The starting design is an antibody Fv modelled against aspartyl/glutamyl-tRNA amidotransferase subunit B from Actinomycetes, of which the sequence here may be one domain.

Target: MSESATLVVEVHVPLTPDTEVAEGESRFPWIESLVEFTTELDEAGDIFVVEEGDVFNDAYVIVITGADESTLTGIANRVANLPGIPTGVFAVVTDSDAEELGQGTTIEIS

Starting design: VH: QITLKESGPTLVKPTQTLTLTCTFSGFSKQDLSQSLSWIRQPPGKALEWLASIDVIERQYYNPSLKSRLTVTKDTSKNQVVLTMTNMDPVDTATYYCARGRRFRPFYWGQGTLVTVSS VL: DIQMTQSPSSLSTSVGDRVTITCRASQDGKNRVAWYQQKPGKAPKLLIYDRNRLTSGVASRFSGSGSGTDFTFTISSLQPEDVATYFCQQKRGLRLTFGQGTKLEIK

The predicted pose of the binder on its target:
């Protein structure tokens, strides 16, 4: 009853730098698009962004909840299709009891 | 053990620039994925988030204070530095650095009181 | 941006009484909150995280719940050592939002 864990999806985007990044520019310009996309969904009430700005195993990780699993994993798919997003995006389906990133069921997205 | 300690001046005159340093230790390379935040609390008042910085040094600021704030990271010293320009007596507050991860305890430094007066 | 509005701003009640403090998010959402206790001159102490999870070492008289935009913190039976200010907090990405705080006093 009071002990239910919350469904959580981690969206892992590989930190593969753009090969044409000019000196002094962001090595990961796609992060702005990613953050804007998930922020808009959060502000609309479609999801809740639990965490962003984490790096784990050479991936940028955004942690989302507040919807069912199919909706959250579908958002990972939409992330993979944002302009400039590297290949190798995957989702980890887990819950609020997980102690570390990457603990759960991995779903390959791209 | 994760530890956080704020350091810097305790007295600043109006119009001066405040520089505060958060020194942290006790985390693994994987724990570097967590962001570090600066928060302040005027005496007897609510907590106010100032700024955050992530592991790839993206910077996030409270929009109402953005023009006065800079947060940077010195990885060689395990330090995060907050700079706040044009200090005013209303900026008198205890300043905290804090670090956390999703659904887990948020760790706070002990805080440092900064008084702004002539 | 999402705003957290906490009420009441202060509360004076008796030892043994049930205490209820609320935080309201500005949007109907799937928000999770944390609850902190803060005593004068001290950093905030985390009591409840992930809406209803009790931090290790925290007394069981403290609890949290929430539905929609409304989140509730409860002390089932107030003790003298519970005199403090209580805050709700939410982290959305890298942004932190805090409630205004509730000063809790004993009559």
């Amino acid at each position: 009853m009071s002990e239910s864990a919350t469904l959580v999806v981690e969206v892992h985007v590989p930190l593969t730098p753009d090969t044409e990044v000019a000196e002094g520019e962001s090595r990961f310009p796609w992060i702005e698009s990613l953050v804007e996309f998930t922020t808009e969904l959060d502000e609309a009430g479609d999801i809740f962004v639990v965490e962003e700005g984490d790096v784990f195993n050479d991936a940028y990780v955004i942690v989302i909840t507040g919807a069912d699993e199919s909706t959250l994993t579908g958002i990972a798919n939409r992330v993979a299709n944002l302009p400039g997003i590297p290949t190798g995006v995957f989702a980890v389906v887990t819950d609020s009891d997980a102690e570390e990133l990457g603990q759960g069921t991995t779903i390959e997205i791209s | 053990q994760i530890t956080l300690k704020e350091s810097g001046p305790t007295l600043v005159k109006p119009t001066q620039t405040l520089t505060l340093t958060c020194t942290f230790s006790g985390f693994s390379k994987q724990d570097l994925s967590q962001s570090l935040s600066w928060i302040r609390q005027p005496p007897g008042k609510a907590l106010e988030w100032l700024a955050s910085i992530d592991v790839i040094e993206r910077q996030y600021y409270n929009p109402s204070l953005k023009s006065r704030l800079t947060v940077t990271k010195d990885t060689s010293k395990n330090q995060v530095v907050l700079t706040m320009t044009n200090m005013d007596p209303v900026d008198t507050a205890t300043y905290y650095c804090a670090r956390g991860r999703r659904f887990r305890p948020f760790y706070w430094g002990q805080g440092t009181l900064v008084t702004v007066s002539s | 941006d999402i705003q957290m509005t906490q009420s009441p701003s202060s509360l004076s009640t008796s030892v043994g009484d049930r205490v209820t403090i609320t935080c309201r998010a500005s949007q109907d959402g799937k928000n999770r909150v944390a609850w902190y206790q803060q005593k004068p001159g001290k950093a905030p102490k985390l009591l409840i995280y992930d809406r209803n999870r009790l931090t290790s070492g925290v007394a069981s008289r403290f609890s949290g719940s929430g539905s929609g935009t409304d989140f509730t913190f409860t002390i089932s039976s107030l003790q003298p050592e519970d005199v403090a200010t209580y805050f709700c907090q939410q982290k959305r990405g890298l942004r932190l939002t805090f409630g205004q705080g509730t000063k809790l006093e004993i009559k």

Numbering runs sequentially along each chain. Binder residues are marked VH or VL, and unmarked ones belong to the target. All structures and effects on binding are computed, not measured, and may be mistaken.

The Fv lies across the target's strands around Phe48 to Val55. CDR-H3 covers Val8 and Val50, CDR-H2 reaches the helix at Ile31, and CDR-L1 and CDR-L3 gather around Phe48. The surface is acidic, and several binder arginines and a lysine form salt bridges with it. This is the first working design.

## Candidate 1

VH F103I replaces a ring resting on target Val8, Val50 and Ser96, while VL R92H replaces an arginine that pairs with Asp42 and leans on Phe48. The candidate ranks far lower and is dropped. No reliable pose emerges, so the loss of the ring and of the charge are both only possible explanations.

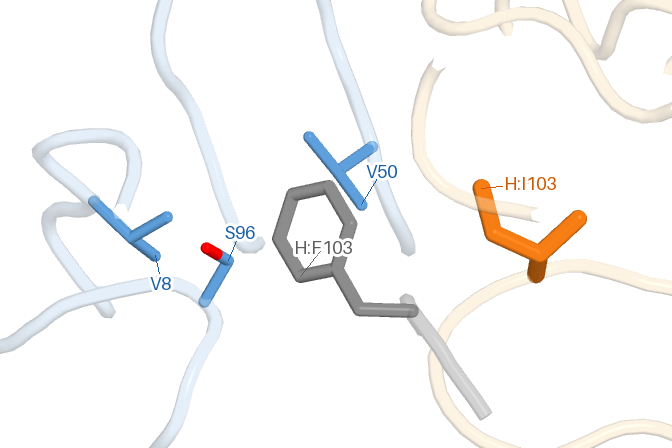
VH F103I is overlaid near target Val8, Val50 and Ser96, with the old side chain gray, the new one orange and target residues blue. Each close-up shows one of several predicted models, with close polar atoms joined by dashes; a bond that most other predictions lack is treated as absent in the text.

## Candidate 2

VH V55Y enlarges a residue touching target Val55. VH R102Y replaces an arginine that bridges to Glu10 and contacts Val50, Glu51 and Val63. The pair ranks higher and becomes the working design.

VH Tyr55 still meets target Val55, while VH Tyr102 lies against Val50 and Ser96 and keeps the backbone hydrogen bond to Glu51. A ring may suit this partly nonpolar strand surface, though neither mutation is tested alone.

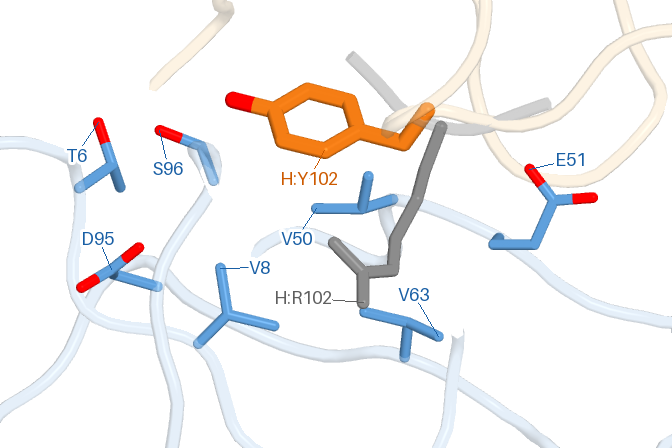
VH R102Y is shown among target Val8, Val50, Glu51, Val63 and Ser96.

## Candidate 3

VH I56S shortens a side chain on target Ile31, and VL L94G removes one that grazes Glu52. The ranking is essentially unchanged, so the working design stays. Both contacts persist, suggesting that neither bulky side chain contributes much here.

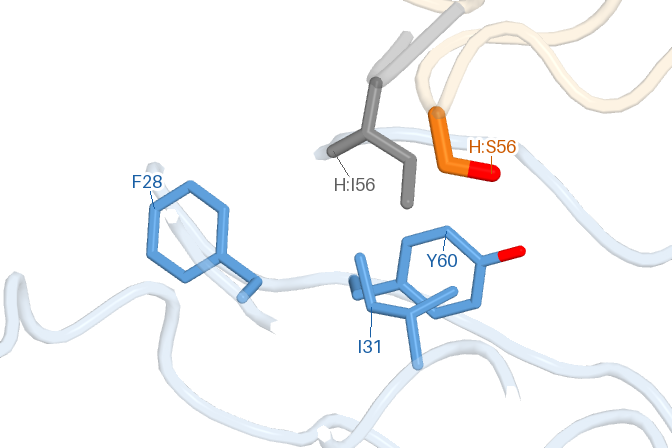
VH I56S appears beside target Phe28, Ile31 and Tyr60.

## Candidate 4

The mutations are VH S33A, beside target Val55; VL N52S, at a hydrogen bond to Glu3; and VL G93R, where glycine bonds backbone to backbone with Val49. This candidate ranks higher, and all three carry forward.

VL Arg93 forms a salt bridge with Glu52, hydrogen-bonds to Thr39 and lies along Val49. VH Ala33 keeps its contact, and VL Ser52 only brushes the target. The arginine, long enough to link helix and strand, is a plausible but unproven source of the gain.

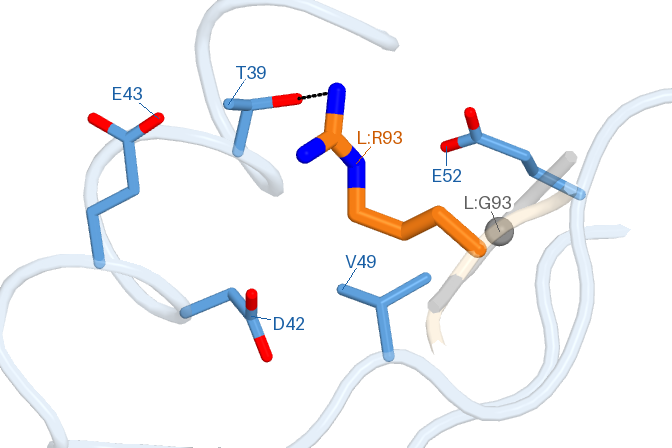
VL G93R is shown with target Thr39, Val49 and Glu52.

## Candidate 5

VL K30Y changes a lysine that touches target Ile47 and Phe48 and bonds to the Gly66 backbone. VL L94G removes a leucine skimming Glu51 and Glu52. The result ranks lower and is set aside.

In a different pose, VL Tyr30 covers Thr6, Phe48, Val50 and Thr65, and the VL Gly94 backbone bonds to Glu52. These contacts may not repay the loss of a positive charge near an acidic target.

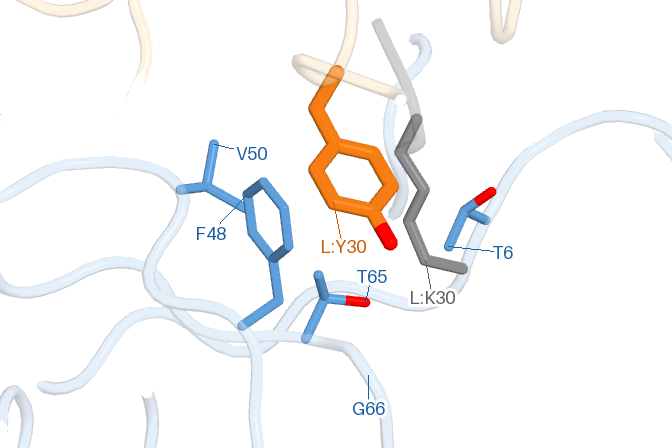
VL K30Y is overlaid near target Thr6, Phe48, Thr65 and Gly66.

## Candidate 6

VH Q34H alters a contact with target Asp54, VH I56S one with Ile31, and VH F103Y adds a hydroxyl to the ring on Phe48, Val50 and Ser96. Together they rank far higher, giving a new working design.

The pose shifts. VH Tyr103 hydrogen-bonds to the Asp95 backbone and nestles against Ser96 and Ala98 through Leu101. VH His34 makes only slight contact, and VH Ser56 stays on Ile31. The hydroxyl may anchor the ring in this polar loop, although its effect is not isolated.

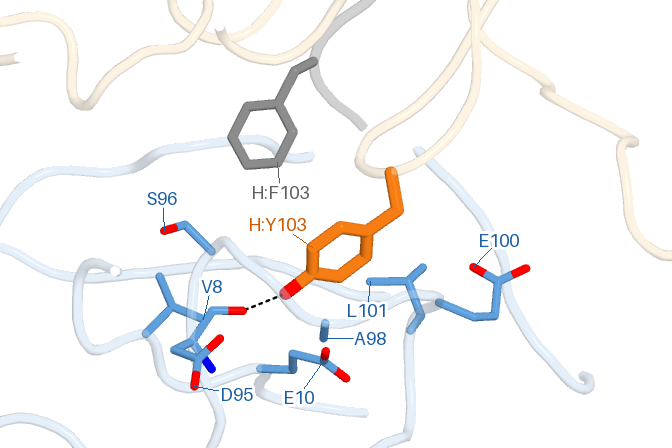
VH F103Y is overlaid near target Asp95, Ser96, Ala98, Glu100 and Leu101.

## Candidate 7

VH Y102R, Y103L and R104G change three neighbours, which respectively cover target Val50, Glu51 and Val63, hold the Asp95 loop, and pair with Glu100. The candidate ranks far lower and is discarded.

VH Arg102 keeps only Glu51, and the other two make no lasting contact. Removing both rings and a salt bridge probably loosens CDR-H3.

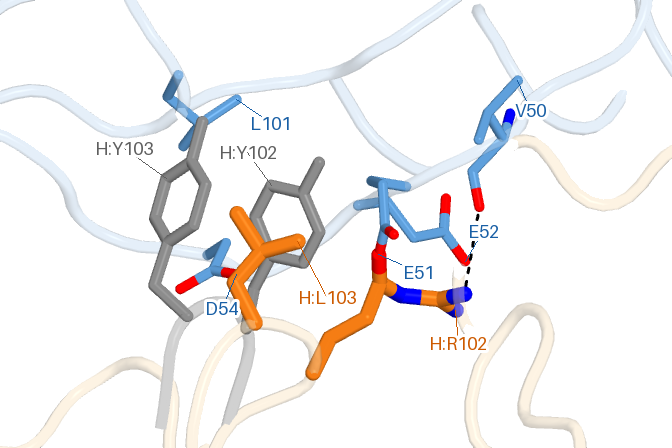
VH Y102R and Y103L are overlaid near target Val50, Glu51 and Leu101.

## Candidate 8

VH D31N alters a residue with no stable contact. VL R32V replaces an arginine that pairs with target Glu51 and bonds to the Val50 backbone. Ranking far lower, the pair is not kept.

VL Val32 just grazes Val50, and VH Asn31 brushes Val55, Phe56 and Glu100. Valine has neither arginine's reach nor its charge, which may explain the drop.

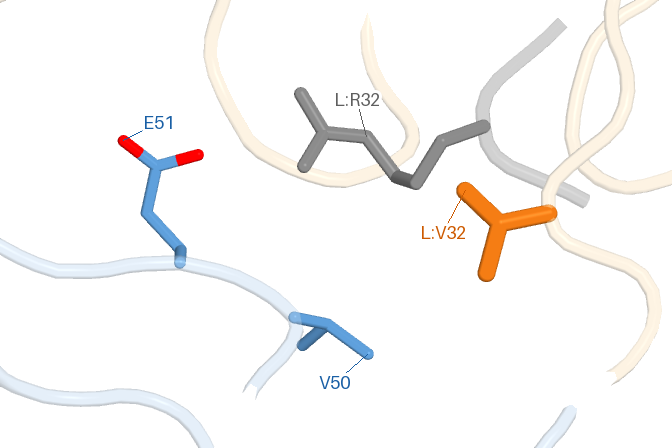
VL R32V is shown beside target Val50 and Glu51.

## Candidate 9

VH D54R changes a residue against target Gly53, VH Y103V the ring in the Asp95 loop, and VL G29F a glycine just reaching Phe48. This combination ranks far lower, and the working design stands.

In a shifted pose, VH Arg54 gains a salt bridge to Glu51, but VH Val103 touches only Val50, and VL Phe29 adds little. The lost loop contacts likely outweigh the new charge pair.

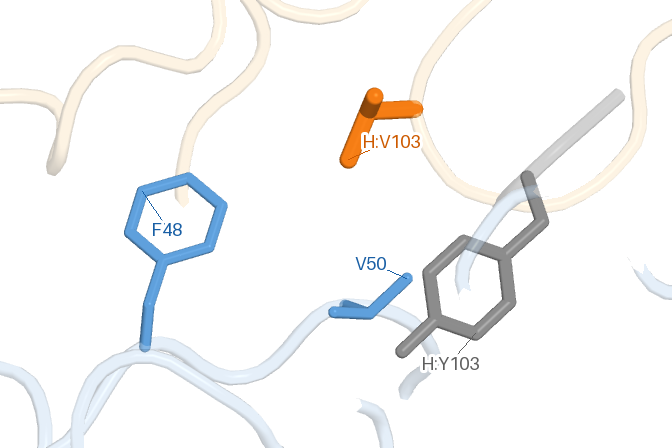
VH Y103V is overlaid near target Phe48 and Val50.

## Candidate 10

VH Y60N and Y103L replace tyrosines that hydrogen-bond to target Glu52 and the Asp95 backbone, respectively. The candidate ranks far lower, so both tyrosines stay.

VH Asn60 loses steady contact, and VH Leu103 retains only Ser96. Asparagine is probably too short, while leucine offers neither a flat ring nor a hydroxyl.

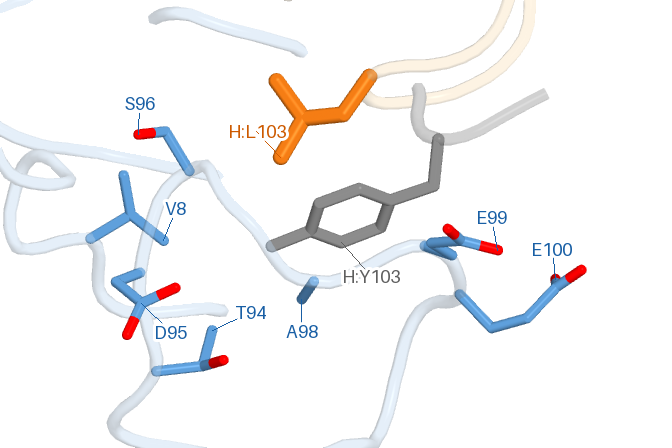
VH Y103L appears with target Asp95, Ser96, Ala98 and Glu100.

## Candidate 11

VH Y55T removes a ring lying among target Leu15, Phe28, Ile31 and Val55. VL R53N replaces an arginine bonded to the backbone of Ser96 through Ala98, and VL L94V trims a contact with Glu52. The set ranks far lower and is dropped.

The pose shifts, with VH Thr55 reaching only Val55 and VL Asn53 scarcely meeting Asp97, while VL Val94 keeps Glu52. Lost nonpolar packing and lost hydrogen bonds could both contribute.

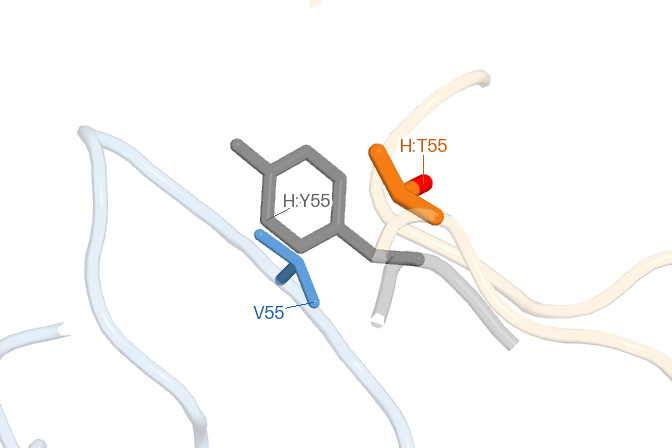
VH Y55T is overlaid beside target Val55.

## Candidate 12

VL K30Y and L94G return on the current working design, where the lysine touches target Phe48 and Thr65 and the leucine touches Glu52. Again the pair ranks lower and is left behind.

VL Tyr30 adds Thr6 and VL Gly94 bonds to Glu52, but VH loses backbone hydrogen bonds to target Gly53 and Asp54. Local gains in one chain may unsettle the other.

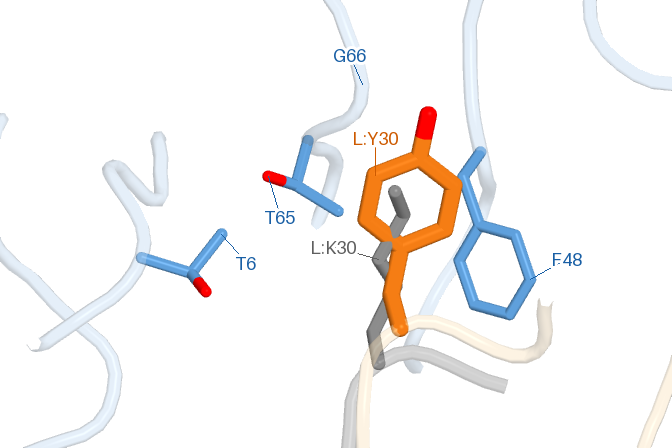
VL K30Y is shown with target Thr6, Phe48 and Thr65.

## Candidate 13

VH D54S changes the contact with target Gly53. VL R92H replaces the arginine that pairs with Asp42, rests on Phe48 and bonds to the Val49 backbone. The result ranks far lower, and neither is adopted.

VL His92 keeps Phe48 and hydrogen-bonds to Asp42, but the salt bridge and backbone bond are gone. VH Ser54 merely brushes Glu52. Histidine, shorter and mostly neutral, seems a poor substitute, though the serine may share responsibility.

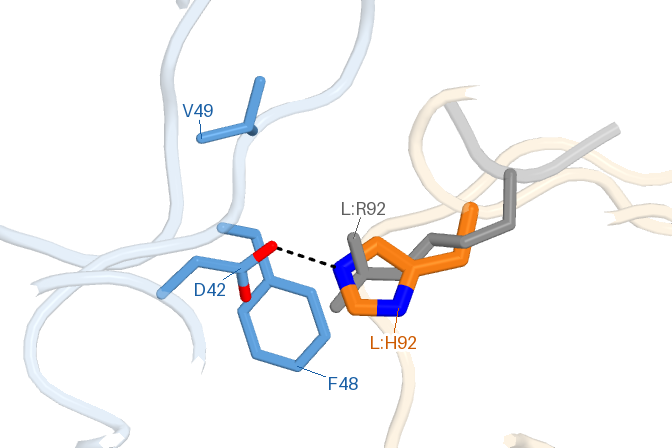
VL R92H appears beside target Asp42, Phe48 and Val49.

## Candidate 14

VL G29D sits at the edge of target Phe48, VL R93F replaces the arginine linking Thr39 and Glu52, and VL L94Y enlarges a residue on Glu52. These rank far lower, leaving the working design in place.

VL Phe93 fits against Thr39, Asp42, Val49 and Glu52 without the hydrogen bond or salt bridge, and the other two keep similar contacts. Removing a positive charge while adding a negative one probably suits this acidic surface poorly.

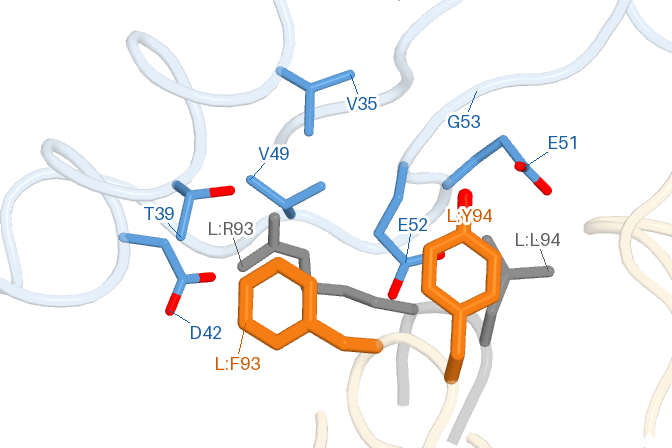
VL R93F and L94Y are shown with target Thr39, Asp42, Val49 and Glu52.

## Candidate 15

VH Y55K puts a charge at the nonpolar patch around target Phe28, while VL R92H and R93W replace the partners of Asp42 and Glu52. The candidate ranks far lower and is discarded. Its placement is too uncertain for contacts to explain the result, though disturbing both ends of the interface is a plausible cause.

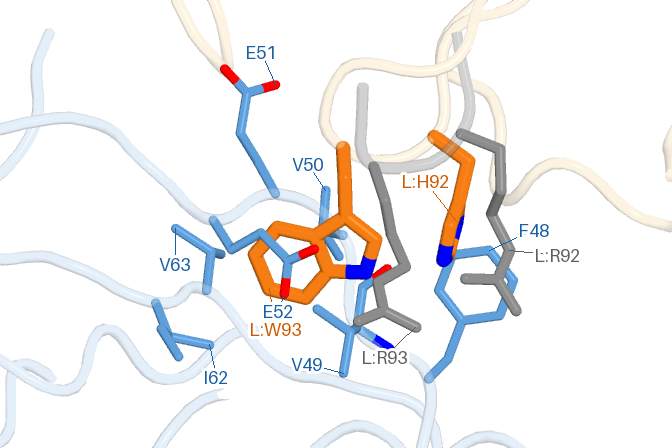
VL R93W and R92H are overlaid near target Phe48, Val49 and Glu52.

## Candidate 16

VH R104Y and VL R51A replace arginines paired with target Glu100 and Glu3, respectively. The pair ranks lower, so the arginines remain. Neither new residue holds a stable contact, suggesting that salt bridges to the target's loops also contribute.

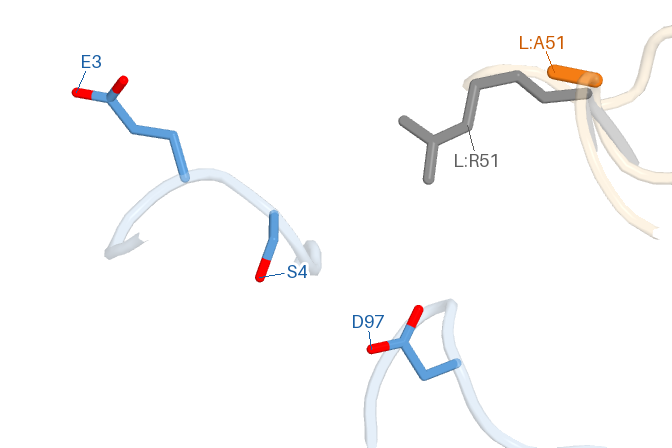
VL R51A is shown near target Glu3, Ser4 and Asp97.

## Candidate 17

VL K91V removes a salt bridge to target Glu51, and VL R92H changes the arginine on Asp42, Phe48 and Val49. This ranks far lower and is not kept. With no dependable pose to inspect, the loss of adjacent positive charges is only a tentative explanation.

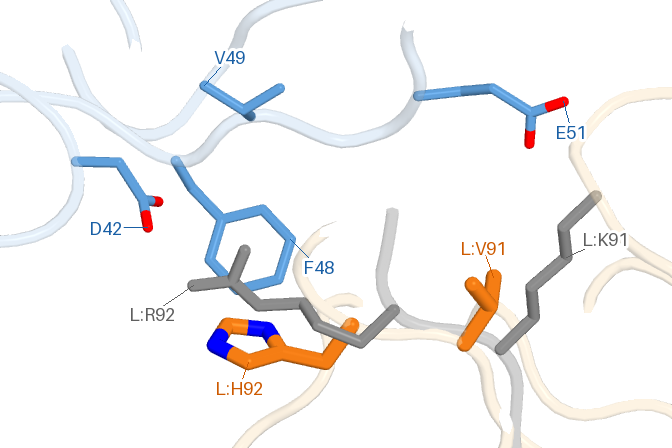
VL R92H and K91V are overlaid near target Asp42, Phe48, Val49 and Glu51.

## What the predictions favor

Candidate 6 is the best overall and ranks far higher than the start, with a confidently predicted interface. It carries VH S33A, Q34H, V55Y, I56S, R102Y and F103Y, plus VL N52S and G93R.

Final design: VH: QITLKESGPTLVKPTQTLTLTCTFSGFSKQDLAHSLSWIRQPPGKALEWLASIDYSERQYYNPSLKSRLTVTKDTSKNQVVLTMTNMDPVDTATYYCARGRYYRPFYWGQGTLVTVSS VL: DIQMTQSPSSLSTSVGDRVTITCRASQDGKNRVAWYQQKPGKAPKLLIYDRSRLTSGVASRFSGSGSGTDFTFTISSLQPEDVATYFCQQKRRLRLTFGQGTKLEIK

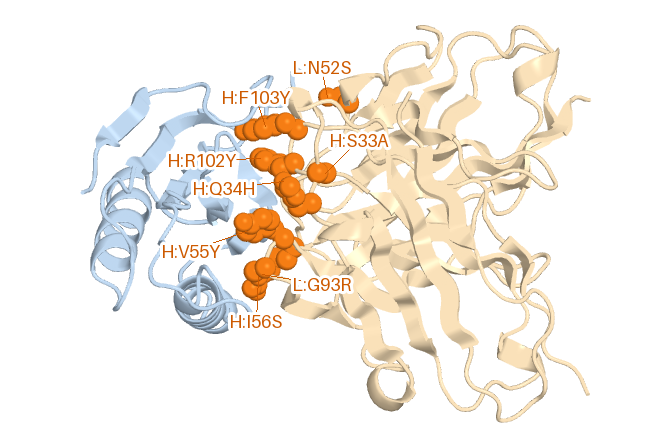
The final complex shows the target in pale blue and the binder in pale orange, with side chains changed from the start as orange spheres.

On VH, the predictions favor tyrosines: VH Tyr55 on the nonpolar patch of Leu15, Phe28, Ile31 and Val55, VH Tyr102 over Val50 and Val63, and VH Tyr103 bonded into the Asp95 loop. A small residue suffices at VH position 56.

Around these rings they favor long, positive side chains. VL Arg32 and VL Lys91 meet Glu51, VL Arg92 meets Asp42, and VL Arg93 meets Glu52. VL Arg53 holds the backbone of Ser96 through Ala98, while VL Arg51 and VH Arg104 pair with loop glutamates.

The predictions argue against exchanging those tyrosines for smaller or charged residues, or trading the positive side chains, including VL Lys30, for neutral ones, even when the replacement touches more of the target. Because every candidate combines mutations, each single-position preference remains an inference.